Engineer: The target is the YchJ-like middle NTF2-like domain-containing protein from Arcobacter.

Target sequence: MAYNEHAACPCGSKKSYKNCCKIFHEGKYPQTAVELMKSRFSAFVVGNIDYIISTTHEDNIEYSENKSKWREDLQNVISSNDFYSLEILDFIDGKEESYVTFKVGIKQRGLDVSFTEKSKFLKIDGKWLYRSGEFLDD

Starting minibinder: MFAIVQLKIPVLKKLAKILRKMIKENPGSEKAEKLEKLLEYVESELKMAEEELEEMKKKKKKKKKQ

Predicted starting complex, target first:
Amino acid sequence: MAYNEHAACPCGSKKSYKNCCKIFHEGKYPQTAVELMKSRFSAFVVGNIDYIISTTHEDNIEYSENKSKWREDLQNVISSNDFYSLEILDFIDGKEESYVTFKVGIKQRGLDVSFTEKSKFLKIDGKWLYRSGEFLDD
Amino acid sequence: MFAIVQLKIPVLKKLAKILRKMIKENPGSEKAEKLEKLLEYVESELKMAEEELEEMKKKKKKKKKQ
């Protein structure tokens, strides 16, 4: 799981991973829902499963008290998909509730299965958490 | 972004769409026959994923109300 920290950040910021999303993976809290979403995308690319779990709202449909199973399922998602791009399409930035619409570039076994999601984020005790996602038809 | 079960659904929908296009481009061929079997598998997996999501929603609703 040793992503090259000097390589470009997966989120597309043009900064290195070390100077971009790694900061959040190492403990700084994202200040906006967009920052959280970008850092979660990077976590899927670099394989930081604990970050994905810790930034998931407890009311998310996928939230599980069975952490062992949850980690296993996330590992399978990460190993089965090539997450190659992230494009922010729109956002609605609220004080306690925000939405980000994005297109994720994904290949599975060489087939491009990219999709668009509108994600909902909630701010709980000053921290943004991923609440839910809605898939949008192209 | 990226719920485990929810990710399966859009990915499987895209795979099904790709397969339908490939079948249409190769009508009545041996390749199309193989692709139709794969499409049936993908559509079955999609139905299962959609049912799993609905069951997860039902379990979450019951626990929140108790």

Analyst: Every structure and binding change here is computed rather than measured, reflecting how a model judges each variant's interface.

Engineer: The first round makes I4→V and Q6→R in the binder's first helix. I4 lies against target D73, L74 and V77, Q6 against target F135, and both backbones hydrogen-bond to target E62. What happens?

Analyst: The pair is predicted to be beneficial and becomes the parent, the design subsequent rounds build on. V4 keeps the same contacts, while R6 hydrogen-bonds to the backbone of target G133. A smaller side chain at 4 or a longer reach at 6 could be responsible.

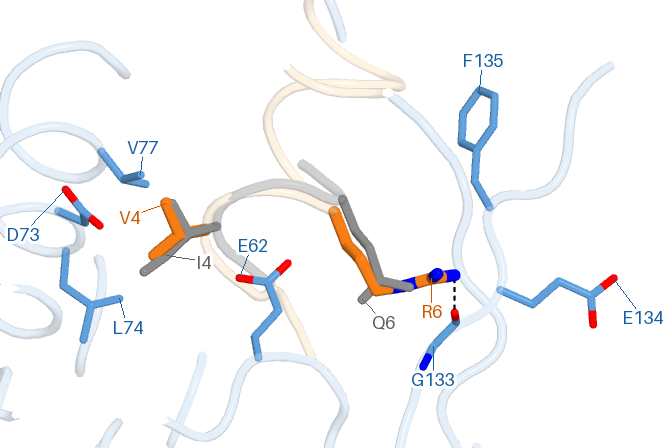
I4→V and Q6→R near target E62, L74 and G133, with old side chains gray, new ones orange and target residues blue. Only one of the repeated predictions is pictured each time, with dashes for its possible hydrogen bonds; the discussion ignores those that don't recur across predictions.

Engineer: Next come K37→D and L38→F in the second helix. K37 has no stable contact, and L38 only grazes target R109.

Analyst: Predicted binding benefits, so both are carried forward. D37 stays clear, but F38 rests against R109, plausibly because an aromatic ring suits arginine's flat, charged end.

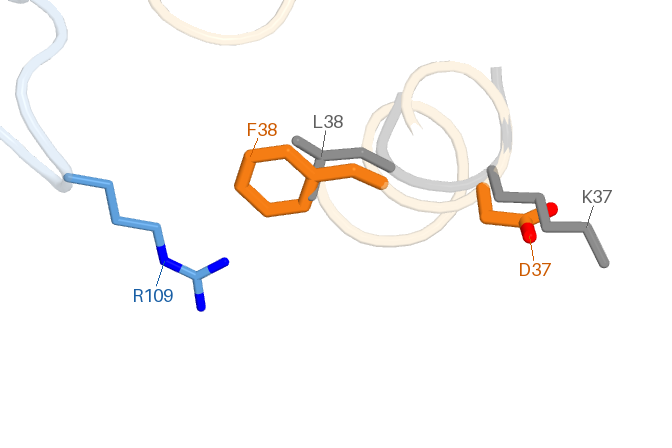
L38→F and K37→D, with target R109.

Engineer: What about K31→V and M56→K? K31 is off the interface, while M56 touches target I61 and E62.

Analyst: Together they are predicted to be strongly deleterious, and the parent stands. K56 retains only I61, and binder M1 and F2 lose backbone hydrogen bonds. These shifts don't readily explain so large a drop.

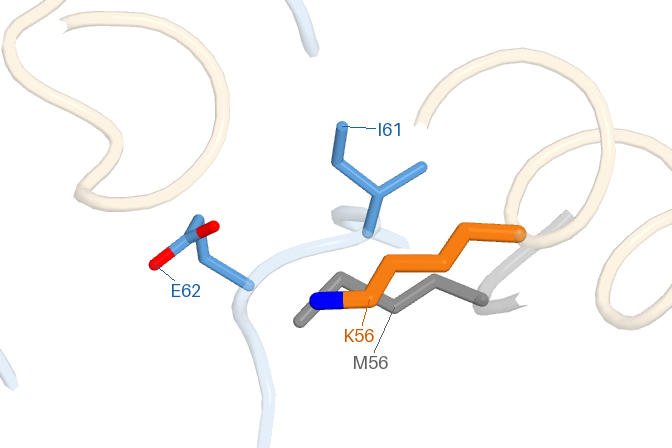
M56→K beside target I61 and E62.

Engineer: And F2→I with R6→A? F2, in the binder's N-terminal loop, nestles among target F44, F83, V104 and F115. R6 bonds to target G133.

Analyst: The prediction is deleterious, so neither stays. I2 sits by target E117 and F135 instead, and A6 loses the G133 bond. Isoleucine may fill that aromatic pocket poorly.

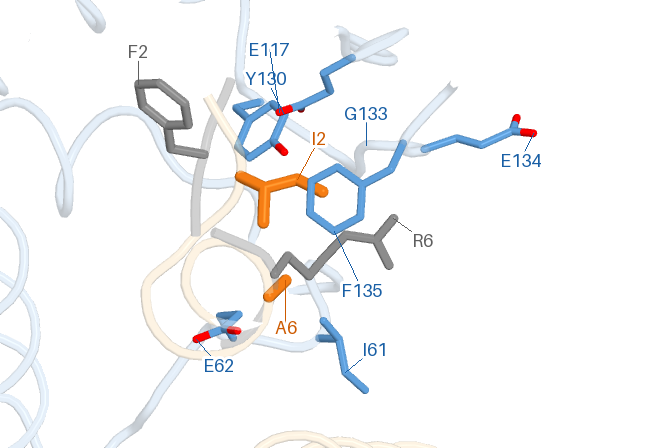
F2→I and R6→A near target E117, G133 and F135.

Engineer: Now M1→S and K60→L. M1 contacts target M37, R40, F41 and F102, and K60 lies along target I61.

Analyst: This round is predicted to be deleterious and is dropped. L60 still meets I61, but S1 merely brushes target K69. Serine is probably too small and polar for methionine's hydrophobic site.

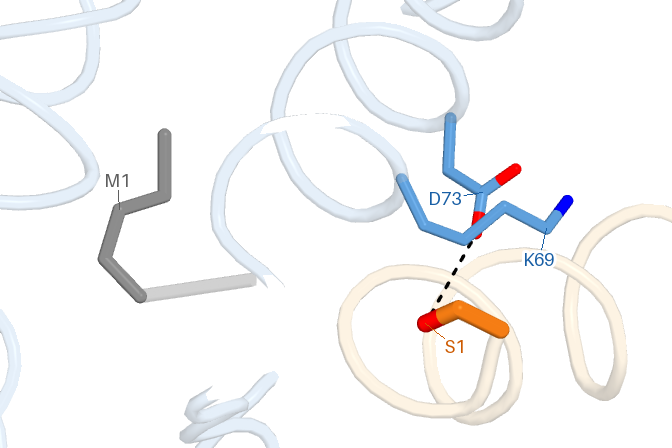
M1→S near target K69 and D73, with the old binder overlaid on the new pose.

Engineer: How do F2→N and A3→I fare? F2 occupies the aromatic pocket, and A3 touches target E62.

Analyst: They are discarded as strongly deleterious in the prediction. N2 leaves to hydrogen-bond with target D73, I3 adds target L74, and binder M1 loses target M37 and F41. Without the ring, the whole terminus seems to come unseated.

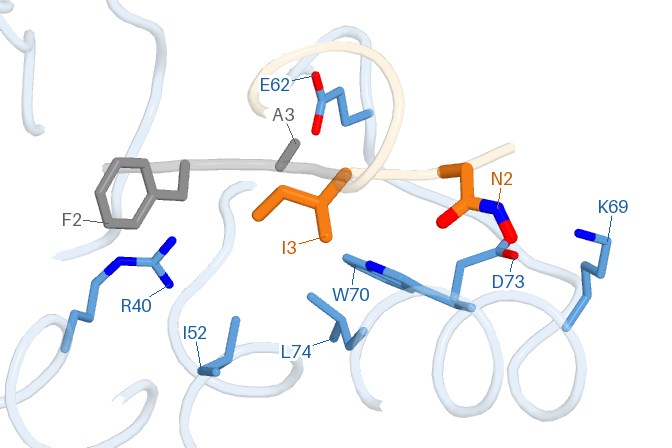
F2→N and A3→I near target E62, D73 and L74, with the old binder overlaid on the new pose.

Engineer: Take M1→E with L53→M. M1 sits by target F41 and F102, and L53 against target I61.

Analyst: The expected effect is deleterious, leaving the parent unchanged. M53 keeps I61, but the pose shifts, E1 only skims target K69 and D73, and binder F2 loses target F44 and F83. A charge likely suits the methionine site badly.

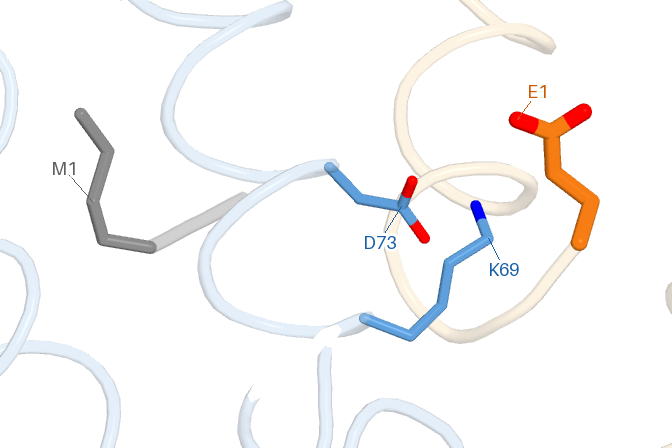
M1→E near target K69 and D73, with the old binder overlaid on the new pose.

Engineer: Then V4→I and K57→E? V4 meets target D73, L74 and V77 and bonds to target E62. K57 touches target I61.

Analyst: That combination is predicted to be strongly deleterious and is set aside. I4 loses V77 and the E62 backbone bond, while E57 keeps I61. Extra bulk may hurt, as may another acid near the target's acidic loop.

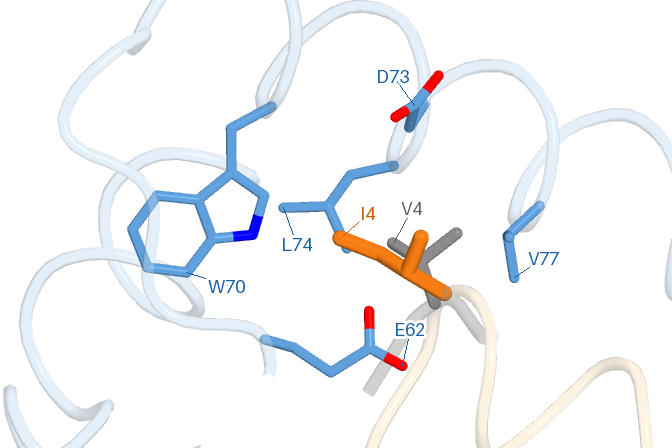
V4→I beside target E62, L74 and V77.

Engineer: This round pairs P10→L with M56→K. P10 lies against target F115 and F135, and M56 against target I61 and E62.

Analyst: It is predicted to be beneficial and gives a new parent. L10 meets both rings, K56 keeps I61, and binder F2 and A3 gain backbone bonds to target Y130. Leucine plausibly covers the rings better and steadies the helix. Evidently K56 can be tolerated, despite its earlier showing with K31→V.

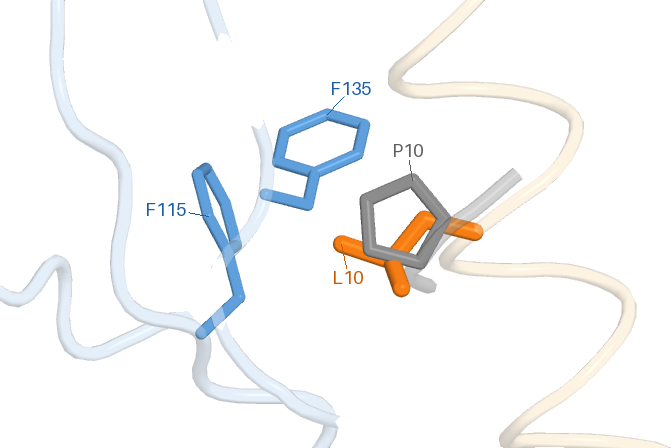
P10→L against target F115 and F135.

Engineer: What of F2→Y and R6→Y? F2 contacts target F44, F83 and F115, and R6 now leans on target F135.

Analyst: The tyrosines are predicted to be deleterious and aren't kept. Y2 moves toward target I61, Y130 and G133, while Y6 touches I61 and F135. The pocket may have no room for a hydroxyl.

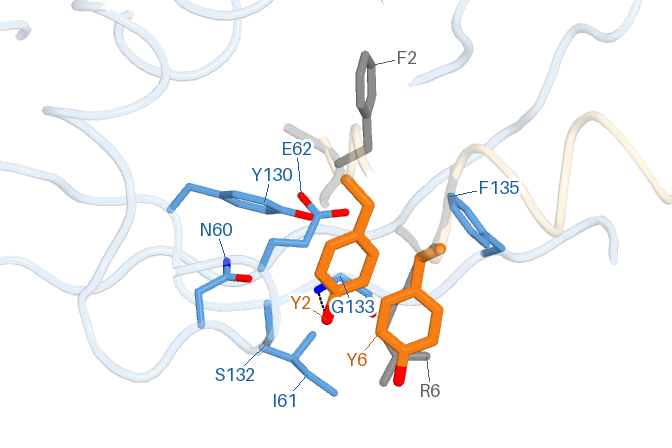
F2→Y and R6→Y near target I61, Y130, G133 and F135.

Engineer: Consider F2→V and K14→R. F2 fills its pocket, while K14 touches target V113 and bonds to the backbone of target S114.

Analyst: The parent stays, since the predicted effect is deleterious. R14 reproduces lysine's contacts, but V2 loses target F44 and F83, suggesting that valine is too short.

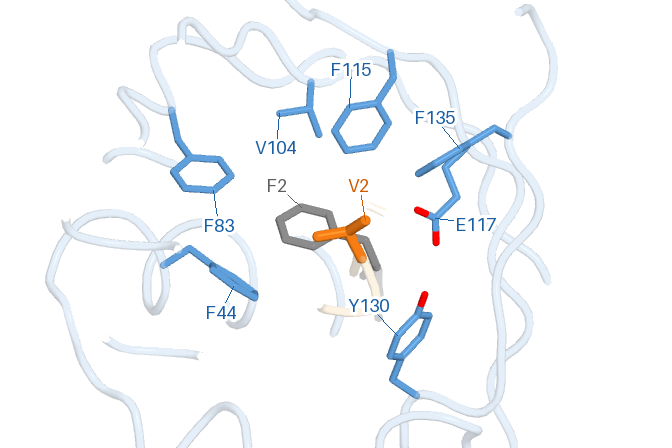
F2→V near target F44, F83 and F115.

Engineer: And V5→L with L7→I? V5's backbone bonds to target E62, and L7 touches target F83 and F115.

Analyst: These are rejected as deleterious in the prediction. L5 keeps its bond, I7 trades F83 for target V77, and binder V4 loses V77. Branching nearer the backbone at 7 may disturb the shared packing.

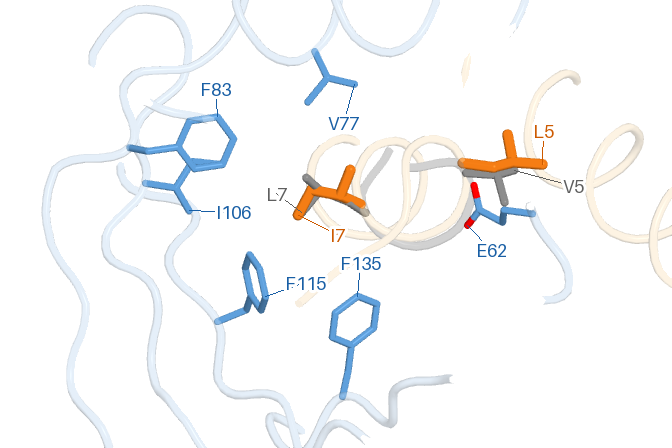
L7→I and V5→L near target E62, V77, F83 and F115.

Engineer: Next are A3→E and M22→K. A3's backbone bonds to target Y130, and M22 hardly reaches target L111.

Analyst: They are predicted to be neutral, so the parent remains. E3 hydrogen-bonds to target N60, but binder V4 loses its bond to target E62, perhaps offsetting that. K22 stays peripheral.

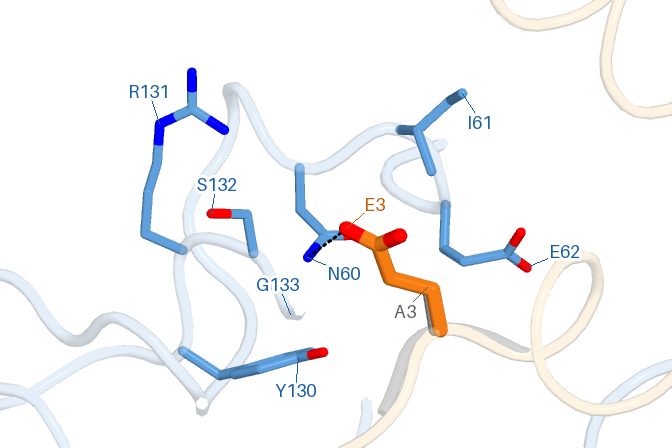
A3→E near target N60, E62 and Y130.

Engineer: What about L12→N and E43→L? Neither old residue has a lasting target contact.

Analyst: The pair is predicted to be beneficial and joins the parent. Neither new residue engages the target either, so the contacts don't explain the gain.

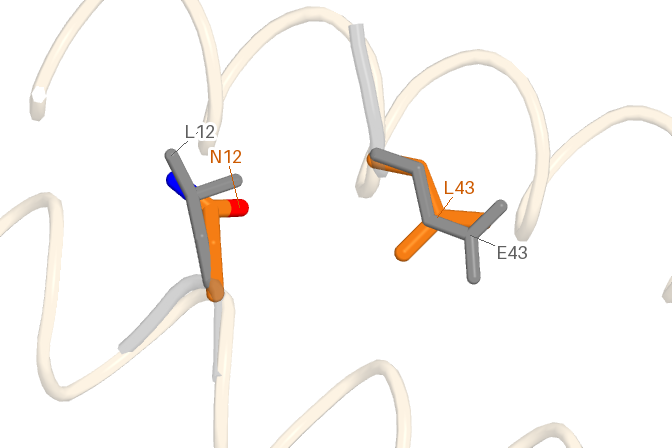
L12→N and E43→L, with no target residue close enough to draw.

Engineer: Now M1→E and V4→R. M1 touches target F41, F44, F102 and V104, and V4 touches target D73, L74 and V77.

Analyst: The computed effect is deleterious, and both are dropped. E1 forms a salt bridge with target R40, and R4 with D73, but they give up F41, F44, V104 and L74. Charge pairing apparently cannot repay the lost hydrophobic contact.

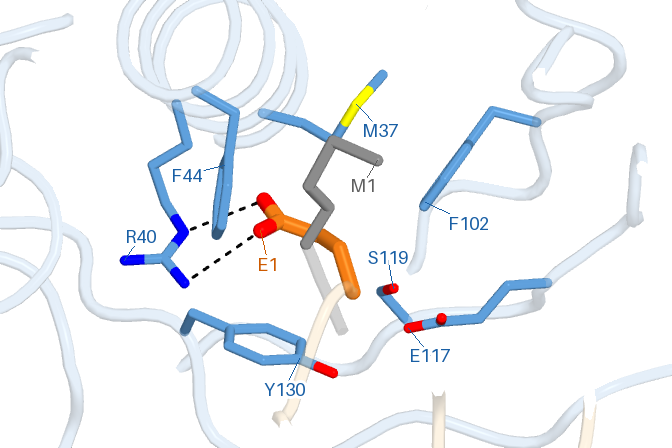
M1→E near target R40, F102 and Y130.

Engineer: How about K8→M and V11→S? K8 grazes target D73 and V77, and V11 rests on target V113.

Analyst: Predicted to be deleterious, they go no further. M8 has no stable contact, while S11 keeps V113 and hydrogen-bonds to target Q108. Position 11 may prefer a nonpolar side chain, though losing lysine near D73 could also matter.

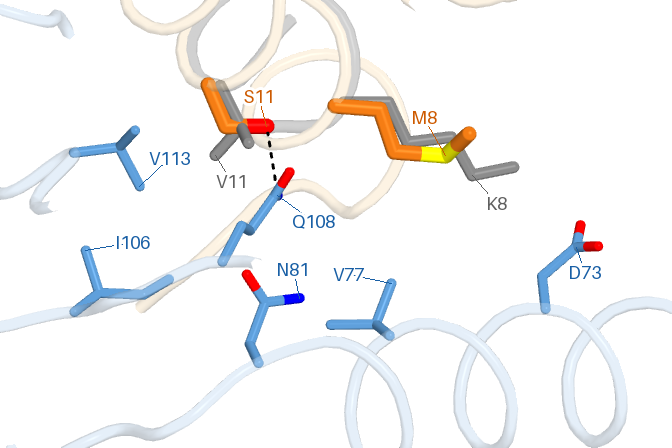
V11→S and K8→M near target D73, Q108 and V113.

Engineer: Then V11→I, L35→A, E52→D and E54→K. V11 touches target V113, E52 is near the like-charged target D73, and L35 and E54 are off the interface.

Analyst: The set is predicted to be beneficial and becomes the parent. I11 reaches target I106 as well as V113, D52 remains near D73, and A35 and K54 stay clear. Fuller hydrophobic packing at 11 is plausible, but no substitution is isolated.

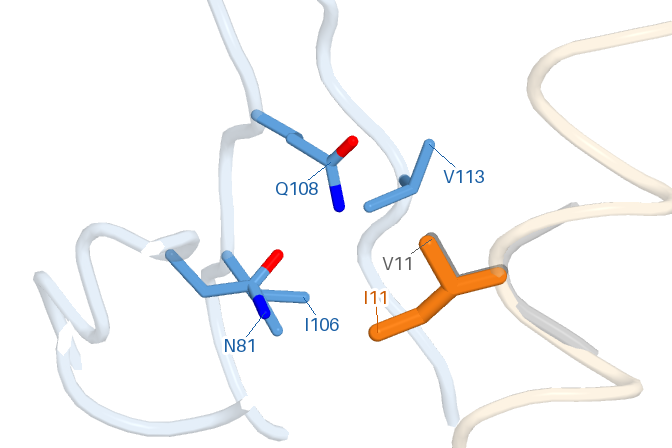
V11→I near target I106 and V113.

Engineer: What about F2→N, V4→M, K8→W and L10→Y? On the target, F2 sits among F44, F83 and F115, V4 touches L74 and V77, K8 forms a salt bridge with D73, and L10 covers F115 and F135.

Analyst: The prediction is deleterious, so the parent holds. M4 keeps L74 and V77, and Y10 adds a bond to target D137, but W8 loses the salt bridge. N2 again abandons the pocket, and binder M1 loses target R40 and F41, making F2→N a likely contributor.

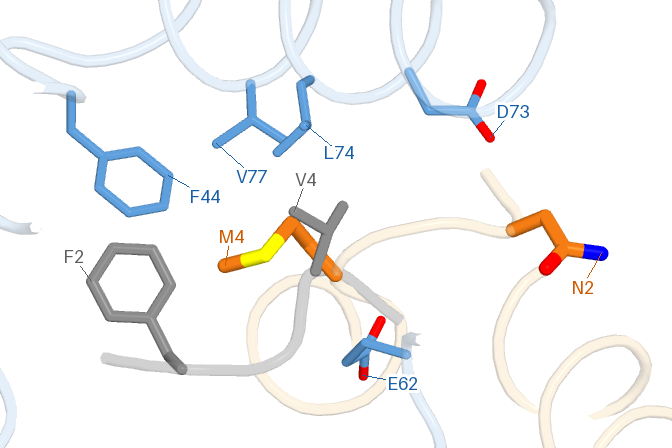
F2→N and V4→M near target F44, D73 and L74, with the old binder overlaid on the new pose.

Engineer: Which design comes out best overall?

Analyst: The parent from the V11→I round, with a confidently modelled interface and far better predicted binding than the start.

Its sequence: MFAVVRLKILINKKLAKILRKMIKENPGSEKAEKAEDFLEYVLSELKMAEEDLKEKKKKKKKKKKQ

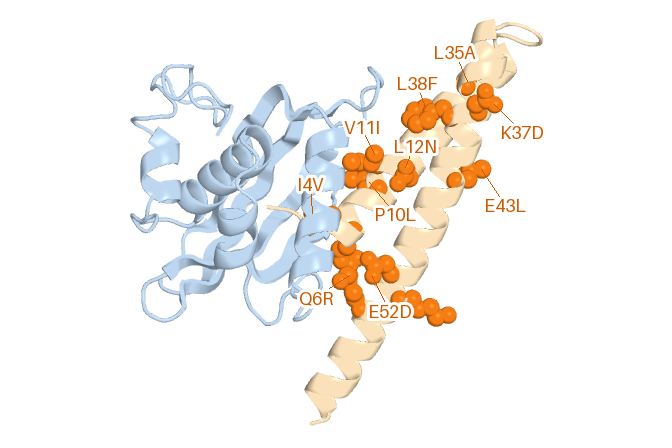
The final complex, with the target pale blue, the binder pale orange and side chains that differ from the start as orange spheres.

Engineer: So what does this target want from a binder?

Analyst: The predictions favor an N-terminus tucked among the target's aromatic residues: methionine at 1 against F41, F44 and F102, and phenylalanine at 2 against F44, F83 and F115. Backbone bonds to target R40, E62, E117 and Y130 hold this end in place.

Along the first helix, they favor a compact valine at 4 against target L74 and V77, leucines at 7 and 10 against F115, and isoleucine at 11 against I106 and V113. Binder R6 leans on target F135, and K8 and K14 pair with target D73 and D137. From the second helix, F38 meets target R109 and L111, while K56 and K60 lie along target I61.

They disfavor small or charged residues at 1, every tested replacement of F2, larger residues at 4, and trading hydrophobic contact for hydrogen bonds or salt bridges. Because substitutions always came in groups, each single-position preference remains an inference.